A binder for this site on Bacteroidales DNA topoisomerase 3 faces a mixed surface. The target's leucines and aromatic rings lie among lysines, acidic side chains and exposed backbone, so the greasy parts need covering without stranding polar groups away from water. All structures and binding outcomes here are computed, not measured.

The target sequence is: MKTAIIAEKPSVAREIAGIVGATSKEDGFMHGNGYMVTWAFGHLLTLAMPEEYGFTGFSREHLPIIPPTFKLVPRQVREGKEYKADAGALRQLKIIWHVFDSCDTIIVATDAGREGELIFRLIYTYLNCTKPFQRLWISSLTDKAIKEGLQKLKQGSDYDSLYHAAKTRSEADWLVGYPR

The starting binder, a nanobody, is: QVQLVESGGGLVQPGGSLRLSCAASGSDSFFFPKGWYRQAPGKQRELVAHITSNGRTKYADSVKGRFTISRDNAKNTVYLQMNSLKPEDTAVYYCNEDKNNGDYDSAPSDDAYSSWGQGTQVTVSS

Structure prediction before any mutation:
């Protein structure tokens, strides 16, 4: 049995990896002692722009833009006149895909709260992951807090409402601010 | 907007072989299942073969043992090797990518997130 752990950023992943004995370093994750520990670096995914739904530019004739369902795309960066997927985000998403595929279960160690839950759930949804997950819910990064949290993992489904609230906020912000 | 470009169709005698290719242009195409569908005149489009990002495959019963789907993730390309071709395999073959469904065991029907190529004609006749 292998267990994946995903943290919100590399520094948190490094601390957890040390505690669980996952000390072997690879590009974009650490492993050992039956664990593979990986990380995001903020939001790797974003909501697709209106162009992905067949709308071009911003026009009053298209307002409000209400897509059938919201699409996720990798984080975008501007290159000249166009937007492209952030190469770092794509690379880390492929690493996370590999980690999740290689493991039987996931421990969610993104920051406790709406943003941390959203970061994980967007990745999980985007990658069409079906692996079971549990939530590491801690308020500090001390060795004691992490060790105690790992002994008292929460059911991932207990945080569905938090995820849905964060997702709804993100979609509402898109509708109100995009397009303007 | 992913673009899917099929190639490799043509005219072939019964018992012959063809290899179809489908090149995908999306930068995130790696993550999504690909499939081949076909549509003969007057018939509905039907699944032929499906492959997930990690290589799990599914085939229509009518092509099992004769057709093989594969993918090259480095080239964002999916292939259909068609052997022992029969006249009933005559159809336009379409490549598909589905961003809505990573279910390894099923082909999704949500057309809002499916991308389709223009198709390539396969004709099996003597």
């Amino acid at each position: 049995m292998k267990t994946a752990i995903i943290a919100e950023k590399p520094s948190v992943a490094r601390e957890i990896a040390g505690i669980v004995g996952a000390t072997s370093k690879e590009d974009g994750f650490m492993h050992g002692n039956g664990y593979m520990v990986t990380w995001a670096f903020g939001h790797l995914l974003t909501l697709a722009m209106p162009e992905e739904y067949g709308f071009t530019g911003f026009s009053r004739e298209h307002l409000p833009i209400i897509p059938p369902t919201f699409k996720l795309v990798p984080r975008q960066v501007r290159e000249g006149k166009e937007y492209k997927a952030d190469a770092g985000a794509l690379r880390q998403l492929k690493i996370i895909w590999h980690v999740f595929d290689s493991c039987d279960t996931i421990i969610v160690a993104t920051d406790a709260g709406r943003e941390g839950e959203l970061i994980f759930r967007l990745i999980y949804t985007y990658l069409n992951c079906t692996k079971p997950f549990q939530r590491l819910w801690i308020s500090s990064l001390t060795d004691k807090a992490i060790k105690e949290g790992l002994q008292k993992l929460k059911q991932g489904s207990d945080y569905d409402s938090l995820y849905h609230a964060a997702k709804t906020r993100s979609e509402a912000d898109w509708l109100v601010g995009y397009p303007r | 907007q992913v673009q899917l470009v099929e190639s490799g169709g043509g005219l072939v005698q019964p018992g012959g072989s063809l290899r179809l290719s489908c090149a995908a242009s999306g930068s995130d195409s790696f993550f999504f299942p690909k499939g081949w569908y076909r549509q003969a005149p007057g018939k509905q489009r039907e699944l032929v073969a499906h492959i997930t990002s990690n290589g799990r495959t599914k085939y229509a019963d009518s092509v099992k043992g004769r057709f093989t789907i594969s993918r090259d993730n480095a080239k964002n390309t999916v292939y259909l090797q068609m052997n022992s071709l029969k006249p009933e395999d005559t159809a336009v073959y379409y490549c598909n990518e589905d961003k809505n469904n990573g279910d390894y065991d099923s082909a999704p029907s949500d057309d809002a997130y499916s991308s389709w190529g223009q198709g390539t004609q396969v004709t099996v006749s003597s």

Numbering runs sequentially along each chain, not by an antibody scheme. Each mutant is built from and compared with the current lead, initially this starting binder.

## Mutant 1: two hydroxyls

What impact do F30Y and F31Y have on binding strength? Predicted strength falls sharply.

In the binder's CDR1 loop, F30 rests on target K94 and W97, while F31 meets target L93, K94, W97, Y126 and L127. The mutant cannot be placed reliably. Tyrosine adds only a hydroxyl, but that group needs room and a hydrogen-bond partner, which this largely nonpolar patch may not supply.

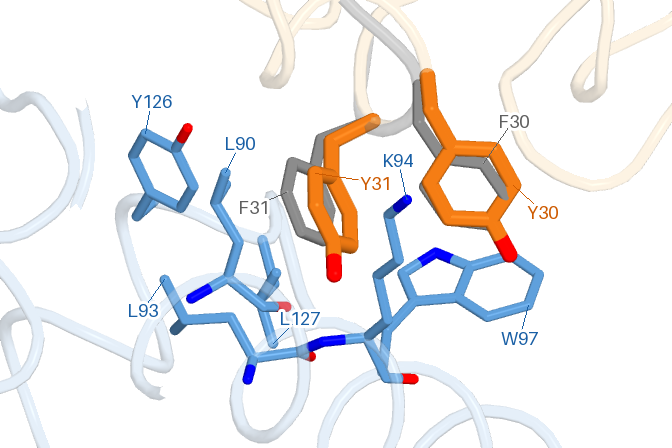
F30Y and F31Y are overlaid on the earlier pose near target K94, W97 and Y126, with old side chains gray, new ones orange and target residues blue. Dashes in these pictures mark polar contacts in a single prediction; some don't hold up in repeat predictions, and the text doesn't count them.

## Mutant 2: redistributing bulk

Compared with the current lead, does the D28W, F31V version bind better? No, modelled binding declines steeply.

Binder D28, in CDR1, touches target P74 and hydrogen-bonds to Y126. No dependable pose emerges for the mutant. Tryptophan replaces a small acceptor with a bulky ring system, and valine is probably too short to fill the space of binder F31.

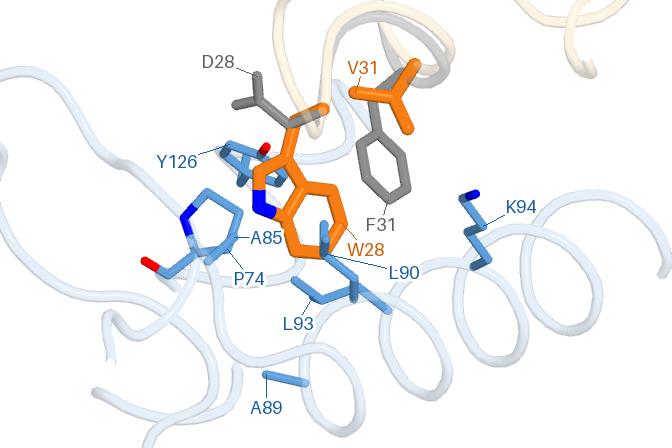
D28W and F31V are laid onto the earlier pose beside target P74, L93 and Y126.

## Mutant 3: around target Y126

What is the expected outcome of D28V, F32L and N101Q? Binding is probably unchanged, and the current lead stays.

Binder V28 keeps target P74 but loses Y126, which L32 also leaves. In CDR3, binder Q101 now lies against target Y126, whereas N101 only grazed N128. That gain may offset the losses, which include the hydrogen bond from binder N54 to target D101 and some packing on target W97.

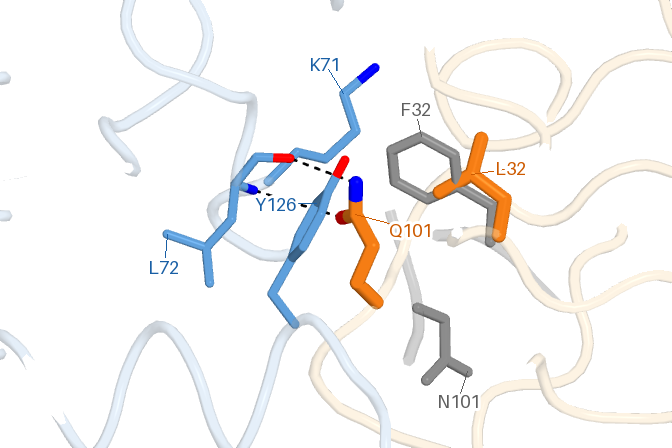
N101Q and F32L appear near target K71 and Y126, with the old binder laid onto the new pose.

## Mutant 4: CDR2 and CDR3

How do N54F, A112L and Y113K affect binding strength? Computed strength decreases.

Binder N54 touches target W97 and hydrogen-bonds to D101, a bond phenylalanine's side chain cannot make. Binder Y113 bonds to target T69 and the F70 backbone and leans on K71, which binder A112 skims. Lysine there might repel target K71, though the mutant's placement is too uncertain to tell.

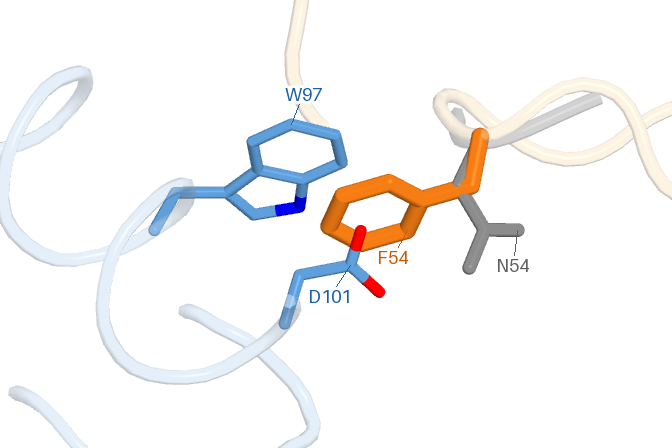
N54F is superimposed on the earlier pose beside target W97 and D101.

## Mutant 5: all three loops

Does the F30H, S53Y, G102N version improve on the current lead? No, predicted binding is far weaker.

Binder F30 and S53 both contact target W97, the serine also through a hydrogen bond, while binder G102 brushes target N128. With no trustworthy pose, we can only suspect that histidine is too polar or tyrosine too large.

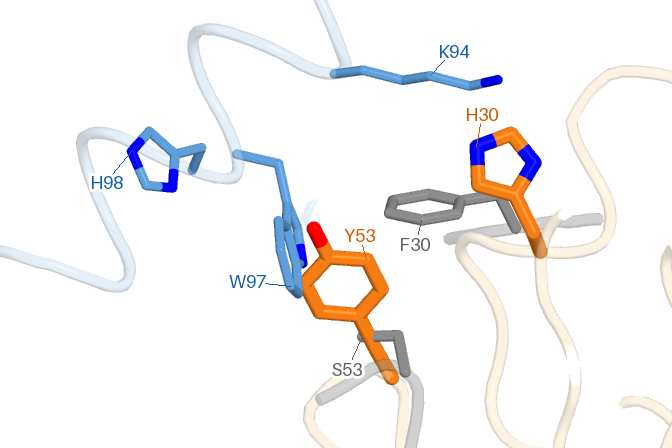
S53Y and F30H are shown on the earlier pose with target K94, W97 and H98.

## Mutant 6: leucine and tyrosine

What should we expect from D28L with F30Y? Probably much diminished binding, with no settled pose.

Leucine cannot keep the hydrogen bond from binder D28 to target Y126, but mutant 3 loses that bond without net harm. Suspicion therefore leans toward the new hydroxyl near target K94 and W97.

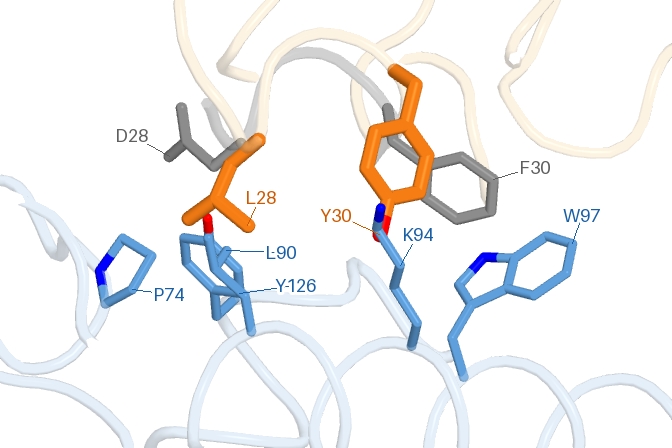
D28L and F30Y are overlaid on the earlier pose near target P74, W97 and Y126.

## Mutant 7: a branched side chain

What do F30I and G102N do to binding strength? It drops greatly in the prediction.

Isoleucine remains greasy but lacks the flat face that binder F30 offers target K94 and W97. Shape may thus matter, although replacing the flexible glycine near target N128 could also disturb CDR3. The mutant's own contacts remain uncertain.

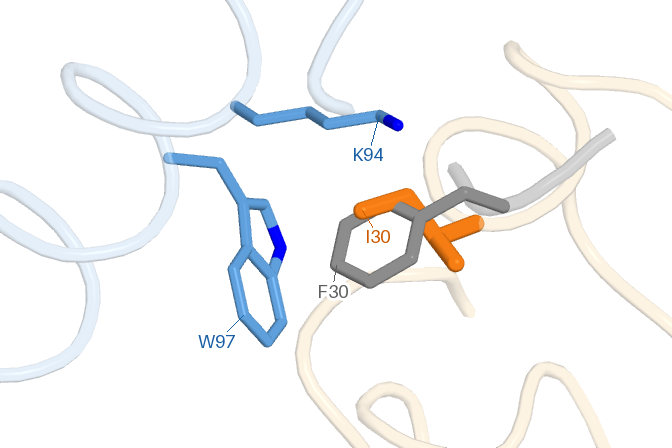
F30I is shown with target K94 and W97.

## Mutant 8: an amide and larger rings

Is binding better with D28N, F30Y and F31W? No, computed binding declines severely.

Asparagine removes the charge near target P74 and Y126, and both binder rings grow beside target K94 and W97. No convincing arrangement results, suggesting that aromatic character alone may not suffice.

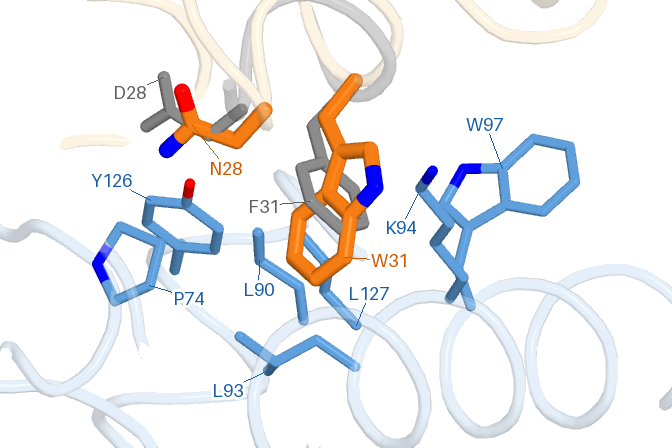
F31W and D28N are placed on the earlier pose among target P74, L93, W97 and Y126.

## Mutant 9: exchanging rings

What is the likely result of F32H, Y113F and S114I? Predicted binding improves greatly, and this mutant becomes the current lead.

The pose shifts. Lacking the hydroxyl, binder F113 gives up hydrogen bonds to target T69 and F70 and nestles against A48, E52, Y53 and K71. Binder H32 retains target Y126, and I114 makes no lasting contact.

Elsewhere, binder N100 gains a hydrogen bond to target K71 and binder A112 reaches target Y53, while binder F31 leaves target W97 and binder N54 loses its bond to target D101. Better CDR3 seating plausibly outweighs the lost bonds, but no single mutation can claim the credit.

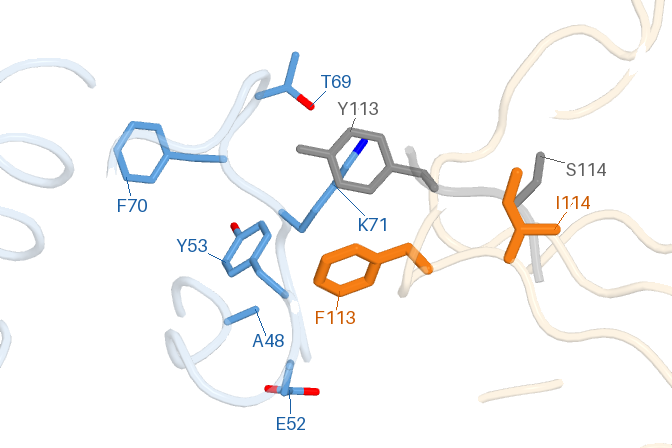
Y113F and S114I are shown with target E52, Y53, T69 and K71.

## Mutant 10: two phenylalanines

How does binding strength respond to F31L and F113H? Modelled strength decreases sharply.

Binder F31 now lies against target L93, K94, Y126 and L127, and binder F113 beside target Y53. Leucine offers less surface and histidine more polarity, so both patches may suffer, though no reliable pose shows how.

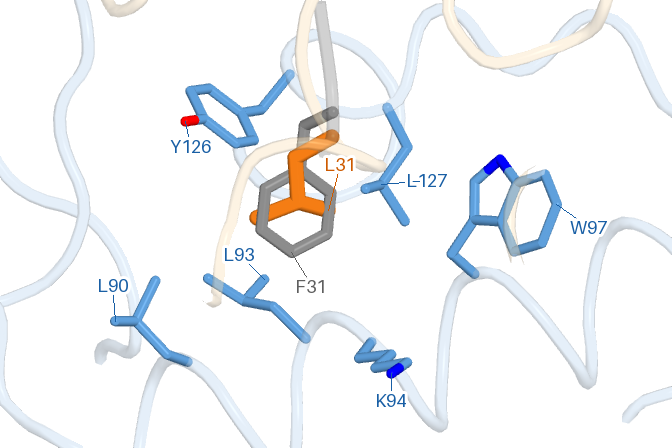
F31L appears among target L93, K94, Y126 and L127.

## Mutant 11: a charge and a hydroxyl

Does the H32K, F113Y version bind better than the current lead? No, it is predicted to bind far worse, and its position is unresolved.

Lysine replaces the ring against target Y126 with a flexible, charged chain. The restored hydroxyl may fit poorly where binder F113 meets target A48, E52 and Y53. Either could contribute.

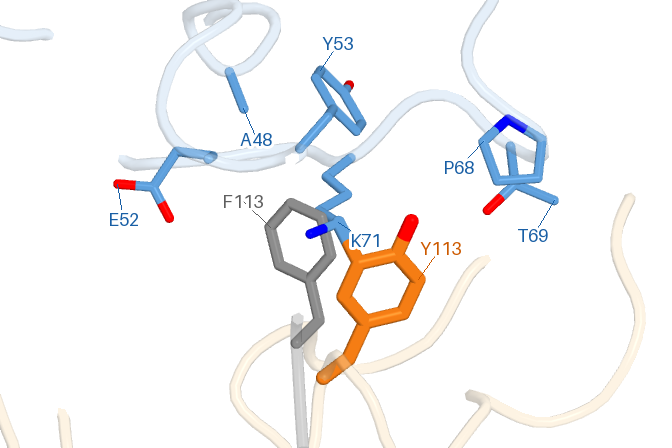
F113Y is drawn beside target E52, Y53, T69 and K71.

## Mutant 12: leucine and asparagine

What outcome is expected for F30L with F31N? Probably far weaker binding.

Both binder rings next to target K94 disappear, and no clear binding mode remains. An amide facing target L93 and L127 would probably shed water without gaining replacement hydrogen bonds.

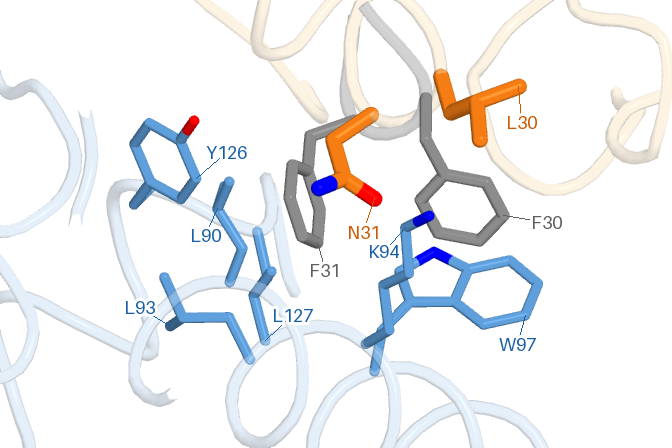
F31N and F30L are laid onto the earlier pose near target L93, K94, W97 and L127.

## Mutant 13: neighbouring aromatics

What effect do F31Y and H32W have on binding strength? Computed strength falls steeply.

Binder F31 and H32 both touch target Y126, so enlarging them together may crowd it. The mutant has no credible pose to confirm this.

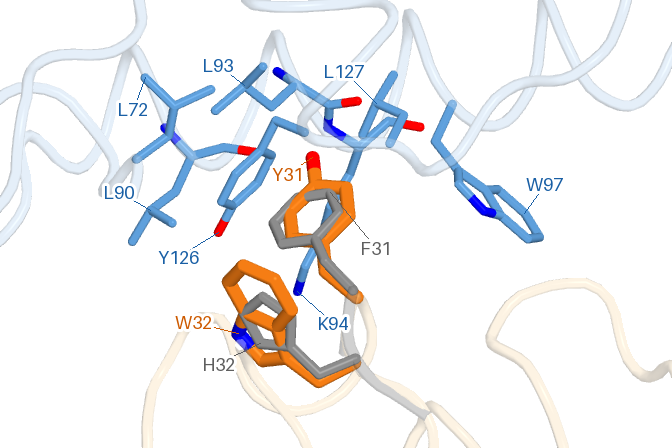
F31Y and H32W are superimposed on the earlier pose around target L72, Y126 and L127.

## Mutant 14: charges in CDR1

Do S27R, F30V and F31D improve binding? No, predicted binding declines heavily.

Binder S27 only skirts target A85 and L90, whereas the phenylalanines cover the patch around target K94. Burying aspartate against target leucines should be costly, and valine offers little reach, but the new contacts cannot be established.

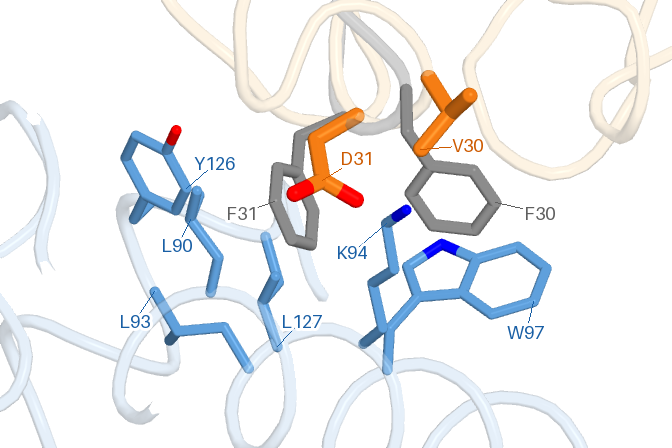
F31D and F30V are shown on the earlier pose with target L93, K94, W97 and L127.

## Mutant 15: proline and lysine

What is the expected outcome of P33I with K99Q? Probably improved binding, and both mutations pass into the current lead.

Neither original residue holds a steady target contact. Now binder Q99, in CDR3, lies along target K71 and hydrogen-bonds to it, taking over from binder N100, while I33 in CDR1 just reaches target N128. Binder N101 gains packing on target Y126 and a bond from its backbone to N128, and binder F113 trades target A48 for T69.

A neutral amide plausibly suits the target's lysine better than another positive charge does, though removing proline may also help the loops settle.

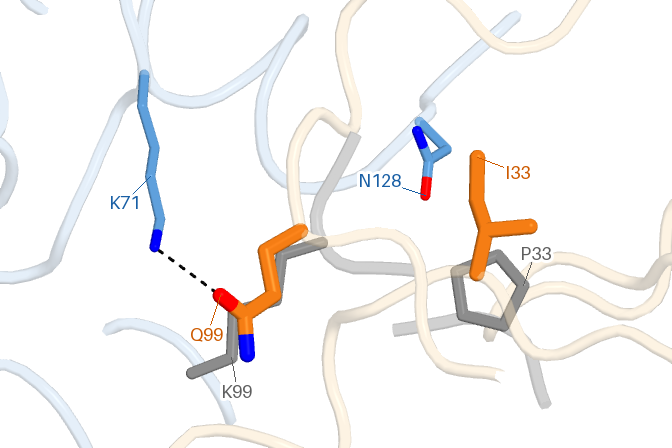
K99Q and P33I are shown with target K71 and N128.

## Mutant 16: within CDR2

How do T52N, S53H and R56N change binding strength? Predicted strength is essentially unaffected, so the current lead stays.

In a shifted pose, binder H53 keeps packing on target W97 but hydrogen-bonds to the L127 backbone instead. Binder N52 and N56 merely graze target N128, where T52 packed and R56 bonded to the backbone. Binder D28 exchanges target P74 and Y126 for L90 and a salt bridge to K94. Binder F31 regains target W97 as H32 leaves Y126. Gains and losses appear to cancel.

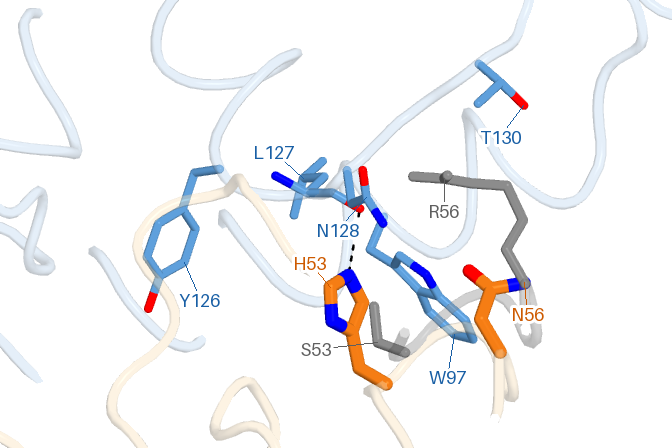
S53H and R56N appear beside target W97, L127, N128 and T130.

## Mutant 17: glutamine and glycine

Does the D28Q, F113G version bind better than the current lead? No, modelled binding declines.

Binder Q28 keeps target P74 but loses the hydrogen bond to Y126. Binder F113 covers target Y53, T69, F70 and K71, whereas glycine scarcely reaches K71. Binder H32 and N101 also lose packing on target Y126 and N128, respectively. The missing ring is a likely cause, though not an isolated one.

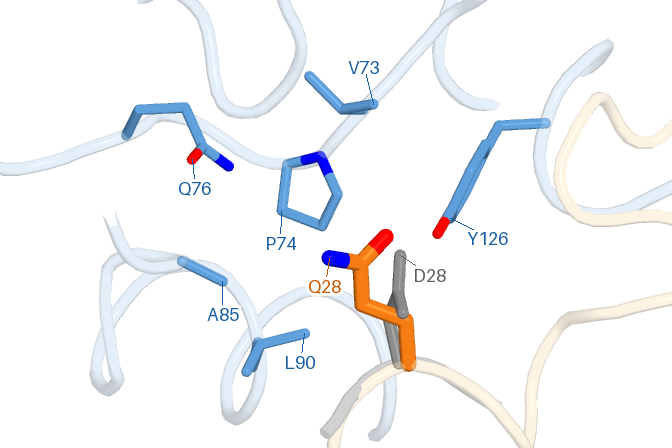
D28Q is shown near target P74, L90 and Y126.

## What the target favors

The best design overall is mutant 15, carrying F32H, P33I, K99Q, Y113F and S114I. It is predicted to bind far better than the start, with a confidently modelled interface.

Its sequence is: QVQLVESGGGLVQPGGSLRLSCAASGSDSFFHIKGWYRQAPGKQRELVAHITSNGRTKYADSVKGRFTISRDNAKNTVYLQMNSLKPEDTAVYYCNEDQNNGDYDSAPSDDAFISWGQGTQVTVSS

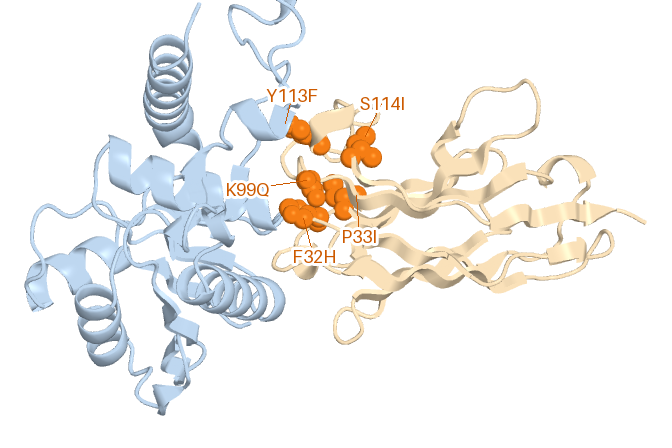
The whole final complex shows the target in pale blue and the binder in pale orange, with side chains that differ from the start as orange spheres.

The predictions favor phenylalanines at binder positions 30 and 31, covering target L93, K94, W97, Y126 and L127. Every mutant that alters either fares far worse, whether the replacement is larger, aliphatic or polar. Mutations always come in groups here, so preferences at individual positions remain inferences.

In CDR3, the favored combination has a plain aromatic ring at 113 against target Y53, T69, F70 and K71, a neutral hydrogen-bonding side chain at 99 for target K71, and an amide at 101 beside target Y126 and N128. Mutants that put lysine, histidine, glycine or tyrosine at 113 all lose predicted strength.

Around these anchors, binder D28 and H32 engage target Y126, and binder T52, S53 and R56 meet target W97, N128 and T130. These contacts seem exchangeable when others replace them. Above all, the predictions favor keeping the binder's F30, F31 and F113, avoiding added polarity or altered size there, and placing hydrogen-bonding groups around their edges.